The target was a LytTr DNA-binding domain-containing protein from Pseudomonadota.

Target sequence: MIVLDDEHDGWVLLAEDGQVYLDVLYSHSAVDYLFLLRLRDDEVALWRERGPAYLDDLAYRIHASAPGVVGSRSVYKSRSLVLTPERERASEAIRSYRSTA

Starting minibinder: SRYDRKKLRRKVTDILRELDNSEESIRSFLSIVFQVARAAEEGKEPPVALLVRLRNGDRSEAAIEVKDGVLIISVRIDGERVEVLREDLSENN

A model of the two together, with the target as the first chain:
């Protein structure tokens, strides 16, 4: 898994085997949450067309829905990759990416 | 069924202090631990991933889940996810 792009204290975009992932950092009630999801083909297409501004907007929508908050009814909750092999590979890729800055 | 809340608070606090977490971050993390435990008594709740703050200002990745009535807390240490606490919440009446 490799990092394609990032926004400081916002999101990280990753790729692996033709799949694209977004890791979103957001705060809710003074707690910082991590939320990883695989992008759908339509979301990938919008990102390629509109660039980072699309990811800013998507990350904002994810943040506003608070999918990691206990009891949340976020539409993104079912797409969560928390505690998955993808999360582990994403975390390692992000660590490597930041260590070479 | 009710687990020993004082024991759980002490265990979580001690572990996070040993891992150099700030006191403010420990208090916030504990609040989430108890919210997850309560939600699991009422039904299934997905795992939660968080960033907790260390005393030096760095952030550390942590996760909280309940699996088969067992509360599990893990942290990422040097790139590896390590289970640091396990507490059985499933008690019969």
């Amino acid at each position: 898994m490799i990092v394609l792009d990032d926004e400081h204290d916002g999101w990280v975009l990753l790729a692996e085997d033709g799949q694209v992932y977004l890791d979103v950092l957001y705060s809710h009630s003074a707690v910082d949450y991590l939320f990883l999801l695989r992008l759908r083909d339509d979301e990938v297409a919008l990102w390629r067309e509109r660039g980072p501004a699309y990811l800013d907007d998507l990350a904002y929508r994810i943040h506003a829905s608070a999918p990691g908050v206990v009891g949340s009814r976020s539409v993104y909750k079912s797409r969560s990759l928390v505690l998955t092999p993808e999360r582990e590979r994403a975390s390692e890729a992000i660590r490597s990416y930041r260590s070479t800055a | 069924s009710r687990y020993d809340r004082k024991k759980l608070r002490r265990k979580v606090t001690d572990i996070l202090r040993e891992l150099d977490n700030s006191e403010e971050s420990i208090r916030s993390f504990l609040s989430i631990v108890f919210q997850v435990a309560r939600a699991a008594e009422e039904g299934k709740e997905p795992p939660v991933a968080l960033l907790v703050r260390l005393r030096n200002g760095d952030r550390s990745e942590a996760a909280i889940e309940v699996k088969d009535g067992v509360l599990i807390i893990s942290v990422r240490i040097d790139g590896e996810r390590v289970e640091v606490l396990r507490e059985d919440l499933s008690e019969n009446n």

Every structure and effect described here came from computational prediction, not measurement.

The first step changed the binder's P to K at position 47 and A to P at position 49, and was predicted to destabilize the complex greatly. P47 had rested on target L83, while A49 had shared a backbone hydrogen bond with target L34. No reliable pose emerged, plausibly because proline, lacking an amide hydrogen, disrupted the strand pairing.

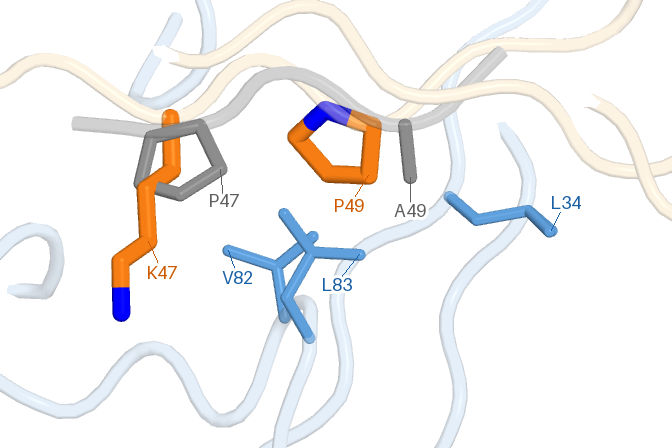
P to K at position 47 and A to P at position 49 beside target L34, V82 and L83, with old side chains gray, new ones orange and target residues blue. These views use one predicted model apiece and draw its polar contacts as dashes; some don't hold up in repeat predictions, and the text doesn't count them.

Next, E to M at position 65 and R to H at position 76 brought a large predicted destabilization. Position 65 stayed against target L83, but histidine replaced arginine's salt bridge to target E88 with a hydrogen bond and lost target S91. The shorter, mostly neutral side chain may have suited this site less well.

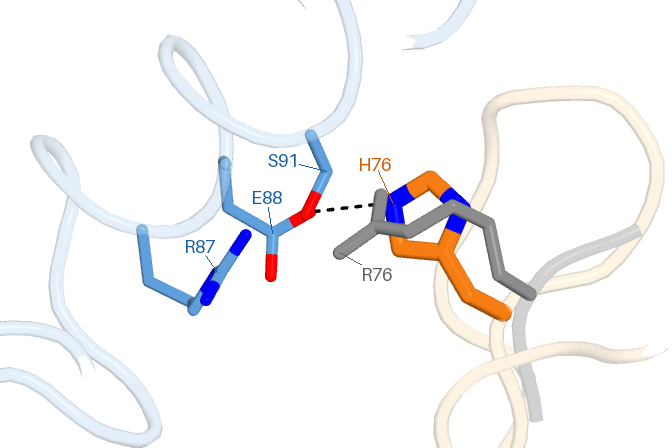
R to H at position 76, near target R87, E88 and S91.

Together, E to D at position 24, S to D at position 31 and P to Q at position 47 were predicted to stabilize the complex. Only position 47 touched the target steadily, at L83 both before and after. Elsewhere, binder E61 gained a salt bridge to target R87, while binder E45 lost its contacts. Glutamine may fit a strand better than proline, but no edit was isolated. This design became the template, the base for further edits.

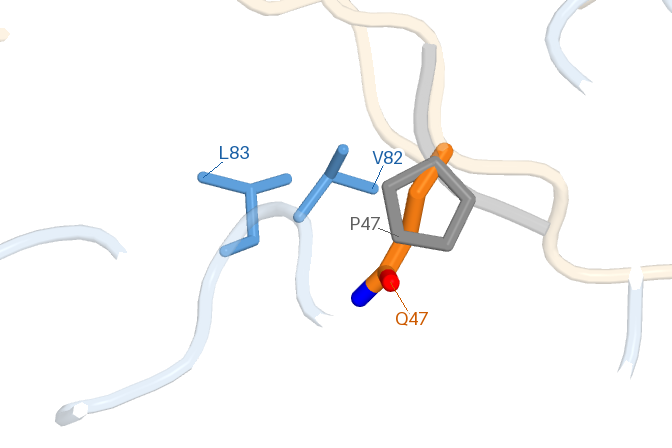
P to Q at position 47, near target V82 and L83.

Changing A to L at position 49, L to E at position 50 and L to W at position 51 was predicted to destabilize the complex severely. In the template, this strand paired with the backbone of target D32 and L34 and covered target L25, V31 and V82. The variant could not be placed reliably, suggesting that this snug, nonpolar site resisted added bulk or charge.

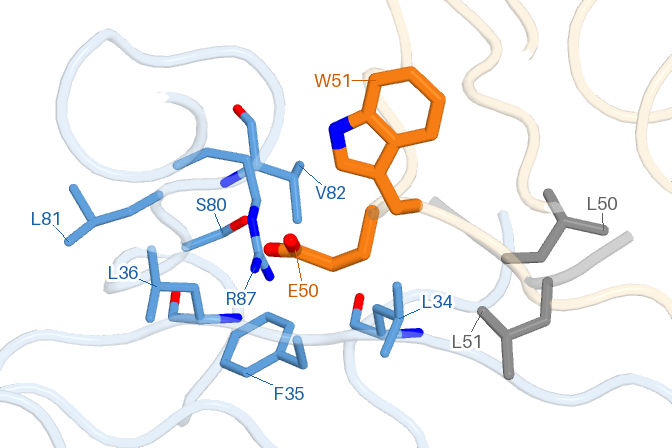
L to E at position 50 and L to W at position 51, overlaid on the template's pose near target L34, F35, L36 and V82.

The fifth step, R to N at position 59, R to K at position 76 and D to A at position 78, was strongly destabilizing in the prediction. K76 kept the salt bridge to target E88, and D78 had only grazed target R95. N59, however, lost the bridges to target D9 and D32, perhaps the main cost.

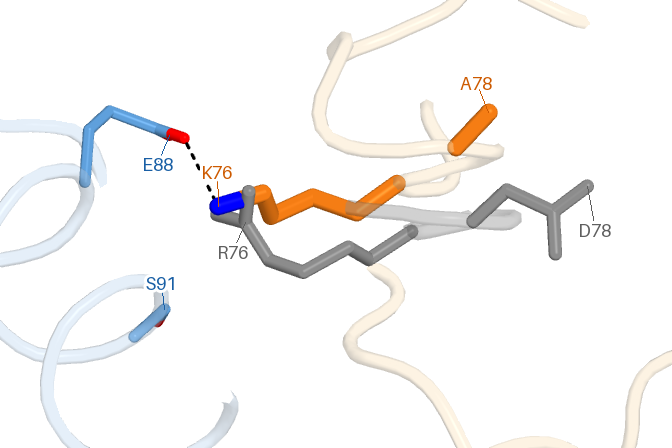
R to K at position 76 and D to A at position 78, near target E88 and S91.

With I to M at position 32, R to L at position 59 and R to H at position 76, predicted stability fell sharply. Binder I32 had touched target V31, and the arginines had paired with target D9, D32 and E88. Removing both charges may explain why no dependable pose was found.

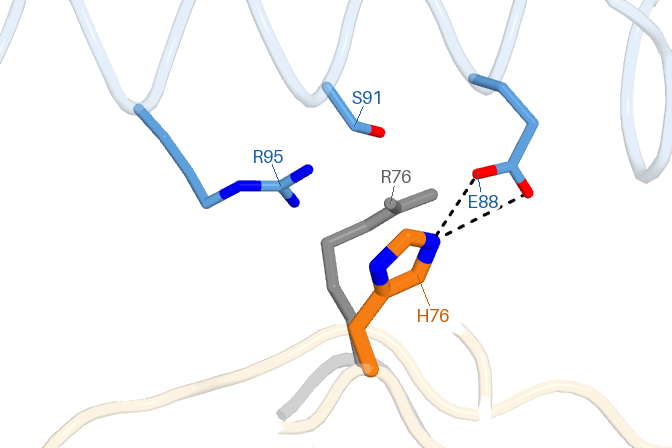
R to H at position 76, near target E88, S91 and R95.

The edits S to M at position 28, A to L at position 63 and D to W at position 78 were predicted to destabilize the complex greatly. M28 reached target A30, L63 stayed on target L83, and W78 had no steady partner. Binder R81 left target L83, but these modest shifts did not explain the result.

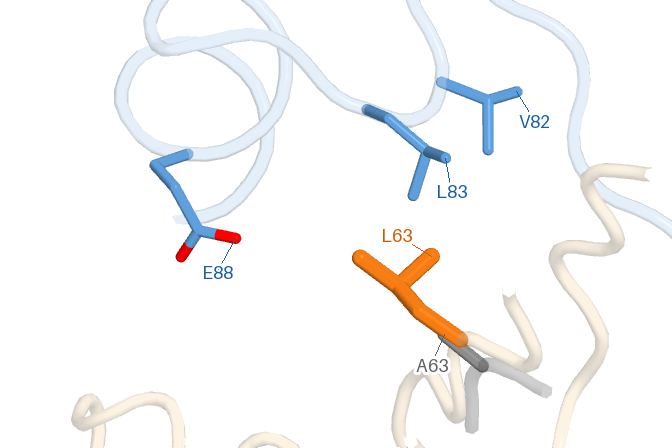
A to L at position 63, near target V82, L83 and E88.

Changing V to F at position 36, D to W at position 78 and R to W at position 81 left predicted stability essentially unchanged. W81 gave up target L83 and the salt bridge to target E88, while F36 settled against target V70 and other binder residues gained contacts. Gains may have offset losses, and the template was retained.

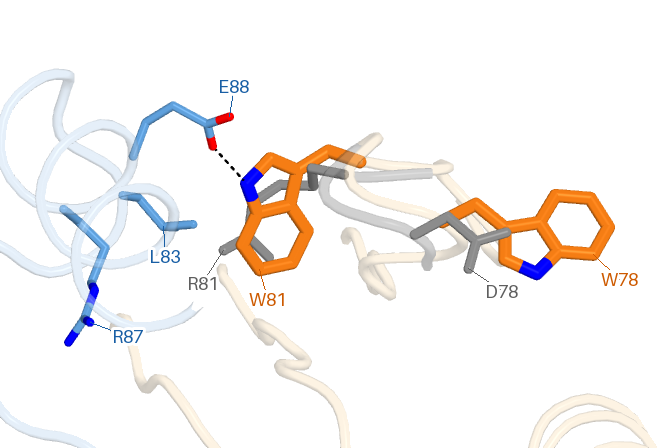
R to W at position 81 and D to W at position 78, near target L83, R87 and E88.

In the ninth step, Q to M at position 35 and R to E at position 81 were predicted to destabilize the complex strongly. Position 35 still touched target V70, but E81 now faced the like charge of target E88, which also lost its bridge to binder R76. Repulsion was a likely contributor.

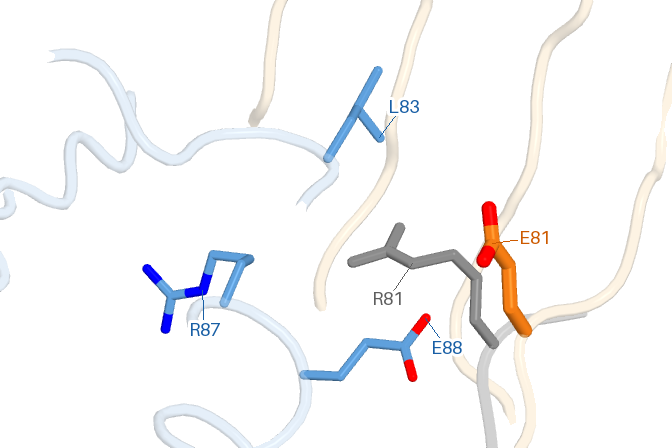
R to E at position 81, near target L83, R87 and E88.

The same two edits, joined by L to F at position 51, gave a large predicted destabilization. This time no trustworthy pose remained. Binder L51 had nestled against target L25, D32 and L34, where a rigid aromatic ring may have fitted poorly.

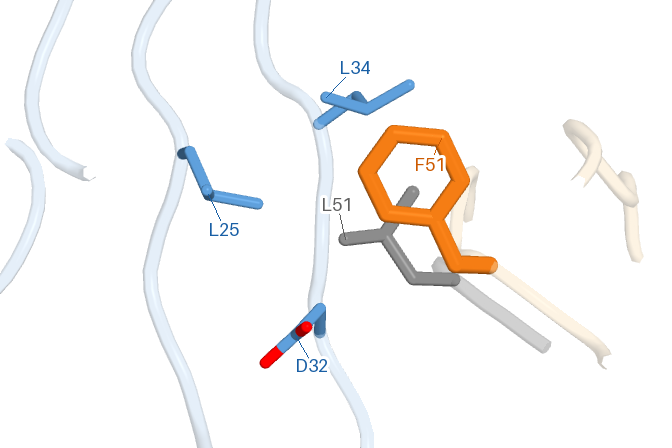
L to F at position 51, near target L25, D32 and L34.

The pair A to F at position 63 and D to R at position 78 was predicted to stabilize the complex. Alanine had touched only target L83, whereas phenylalanine also reached target R87, and aromatic rings pack well against arginine. R78 had no steady partner, so the ring was the likelier contributor, though it was not tested alone. Both edits entered the template.

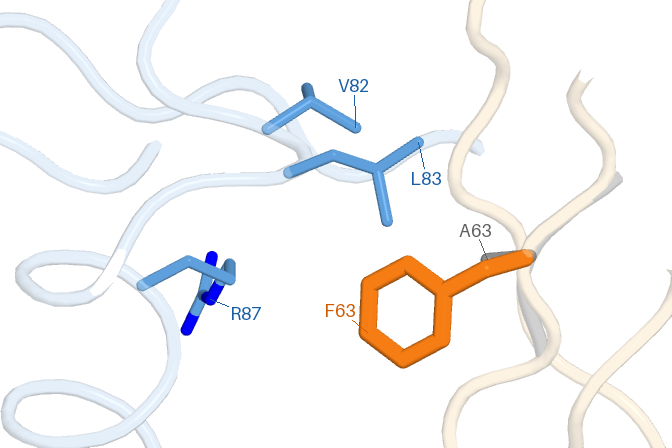
A to F at position 63, near target V82, L83 and R87.

Then A to Y at position 39, R to N at position 59 and R to S at position 81 sharply lowered predicted stability. Y39 gained packing against target V70 and G71, but the arginines' bridges to target D32 and E88 disappeared. The extra packing apparently could not compensate.

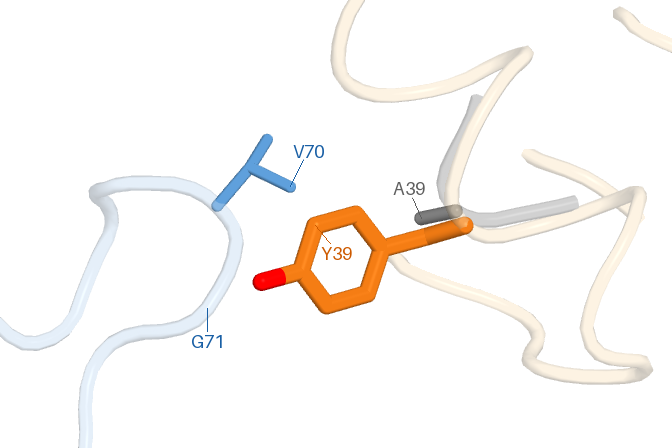
A to Y at position 39, near target V70 and G71.

The binder edits I to A at position 15, R to E at position 55 and E to F at position 87 were predicted to stabilize the complex. None of these positions touched the target steadily, before or after. Binder R59 regained target D9 and binder R81 regained target L83, so the benefit may have been indirect, but its cause was unclear. All three edits were carried forward.

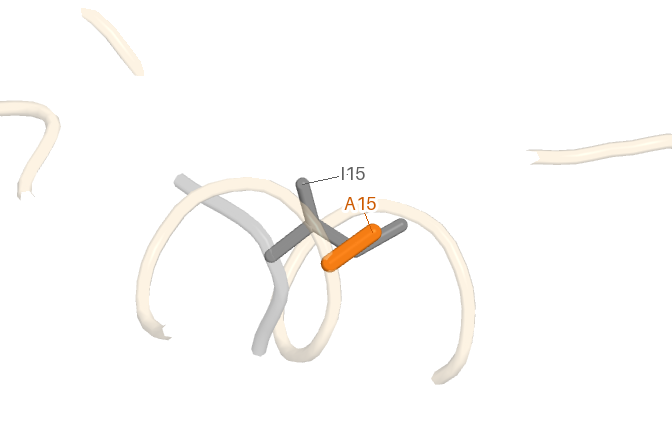
I to A at position 15, with no target residue close enough to draw.

Combining A to P at position 49, F to A at position 63 and R to E at position 81 was predicted to destabilize the complex severely. No reliable pose remained. Each edit threatened something different: the backbone bond to target L34, the packing against target R87 and the bridge to target E88.

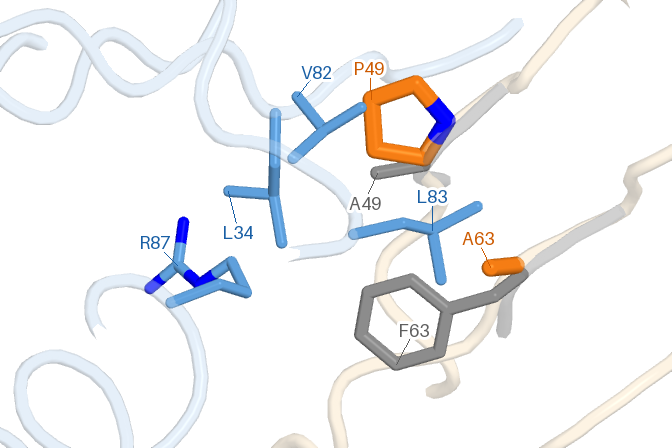
A to P at position 49 and F to A at position 63, overlaid on the template's pose near target L34, V82, L83 and R87.

For A to R at position 49, S to I at position 60 and R to D at position 78, the prediction was a large destabilization. Of these, only A49 had held steady contacts, with target L34 and V82. A long, charged side chain may have crowded that nonpolar spot, though the pose was too uncertain to tell.

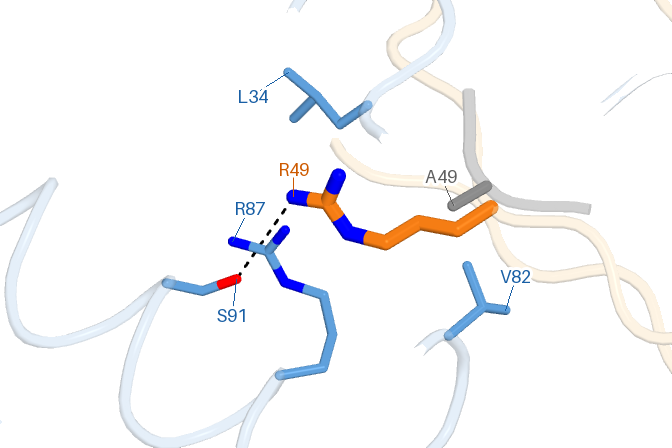
A to R at position 49, near target L34, V82, R87 and S91.

The sixteenth step, S to I at position 25, Q to M at position 35 and R to A at position 38, was predicted to destabilize the complex greatly. M35 kept target V70, the other two positions remained without steady partners, and binder R81 slipped off target L83. The contacts offered no clear explanation.

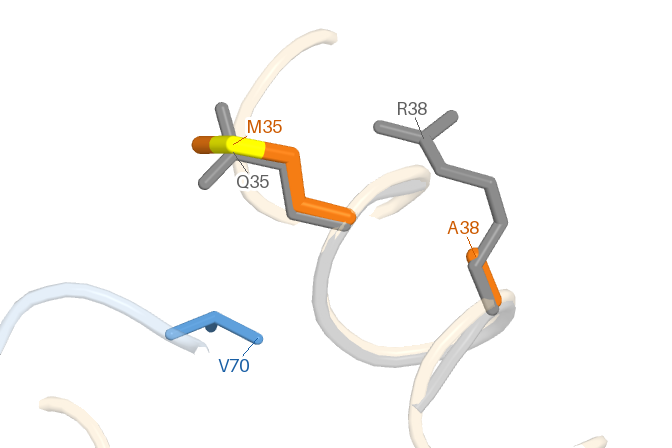
Q to M at position 35 and R to A at position 38, near target V70.

After R to Q at position 76, G to S at position 79 and R to Y at position 81, predicted stability dropped steeply. Position 79 still only brushed target E92 and R95. Y81 lay against target E88, but both salt bridges to that residue were gone, suggesting that it needed a positive partner.

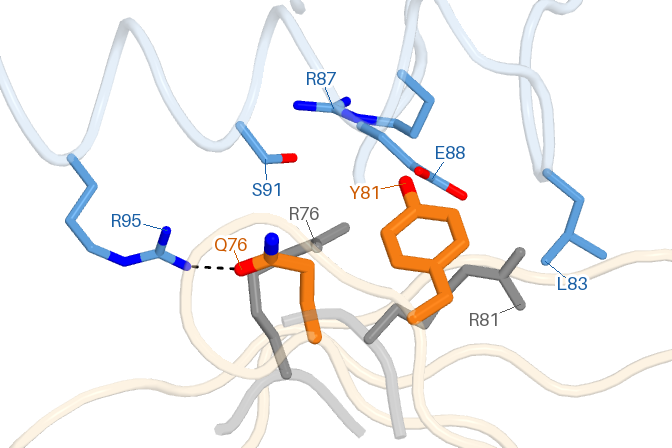
R to Q at position 76 and R to Y at position 81, near target L83, R87, E88 and S91.

Changing I to V at position 32, E to S at position 61 and F to Q at position 63 was predicted to destabilize the complex strongly. V32 kept target V31, but S61 lost the hydrogen bond to target S91 and scarcely reached target L34, while Q63 lost target R87. The smaller side chains probably covered this patch less fully.

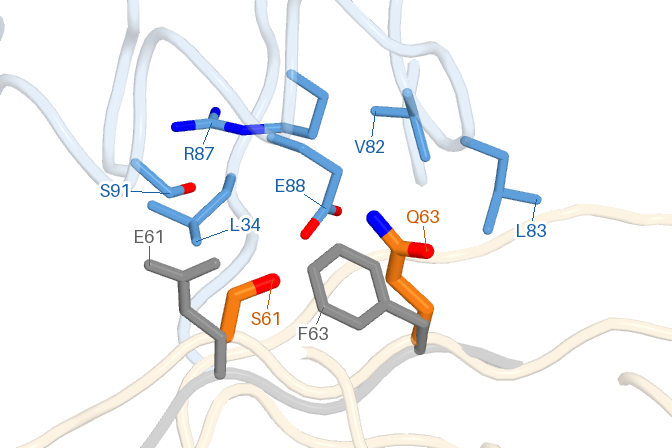
E to S at position 61 and F to Q at position 63, near target L34, L83, R87 and S91.

The edits Q to W at position 35, A to M at position 49 and E to M at position 65 were predicted to destabilize the complex. W35 added target H28 and V69, M49 kept its backbone bond and reached target R87, and M65 stayed on target L83. Yet binder I32, L51 and E61 lost their packing against target V31, L25 and L34, respectively. The larger residues may have displaced established contacts.

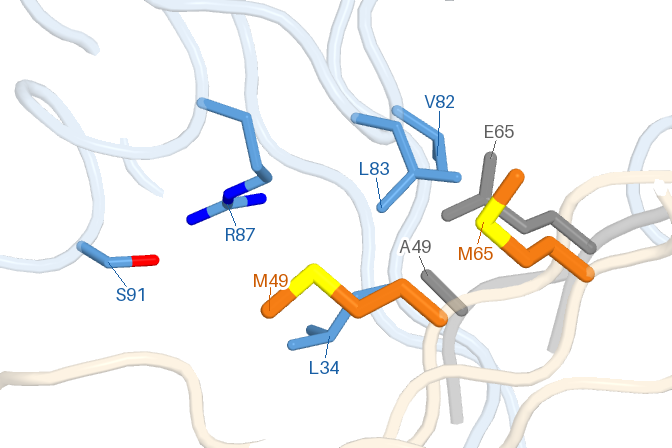
A to M at position 49 and E to M at position 65, near target L34, V82, L83 and R87.

The best design was the template from the thirteenth step, predicted to form a far more stable complex than the starting binder. It carried the new residues A15, D24, D31, Q47, E55, F63, R78 and F87.

Final sequence: SRYDRKKLRRKVTDALRELDNSEDSIRSFLDIVFQVARAAEEGKEPQVALLVRLENGDRSEAFIEVKDGVLIISVRIRGERVEVLRFDLSENN

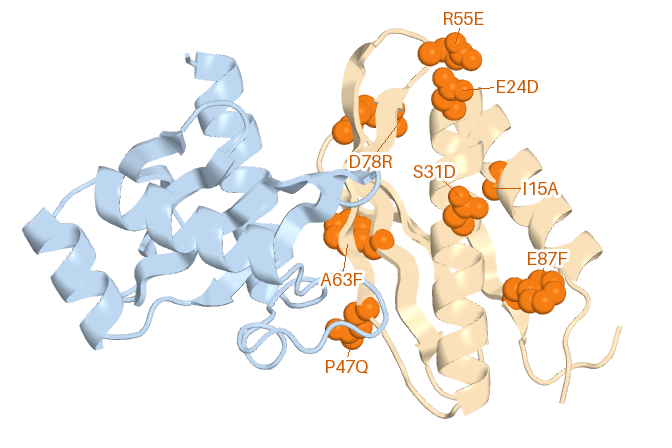
The final complex, with the target pale blue, the binder pale orange and side chains that differ from the start as orange spheres.

Overall, the predictions favored a binder strand paired with the backbone of target D32 and L34, carrying a small alanine at position 49 and leucines at 50 and 51. Around it, they favored an aromatic ring at 63 against target L83 and R87, glutamate at 61 reaching target S91, and retention of I32 and Q35 against target V31 and V70. Positive charge was preferred at 59, facing target D9 and D32, and at 76 and 81, facing target E88, although one combination tolerated tryptophan at 81. Since edits always came in groups, these preferences remained inferences. The predictions disfavored proline or bulky residues at 49, aromatic rings at 51, acidic residues at 50 or 81, and loss of the positive charge at 59 or 76.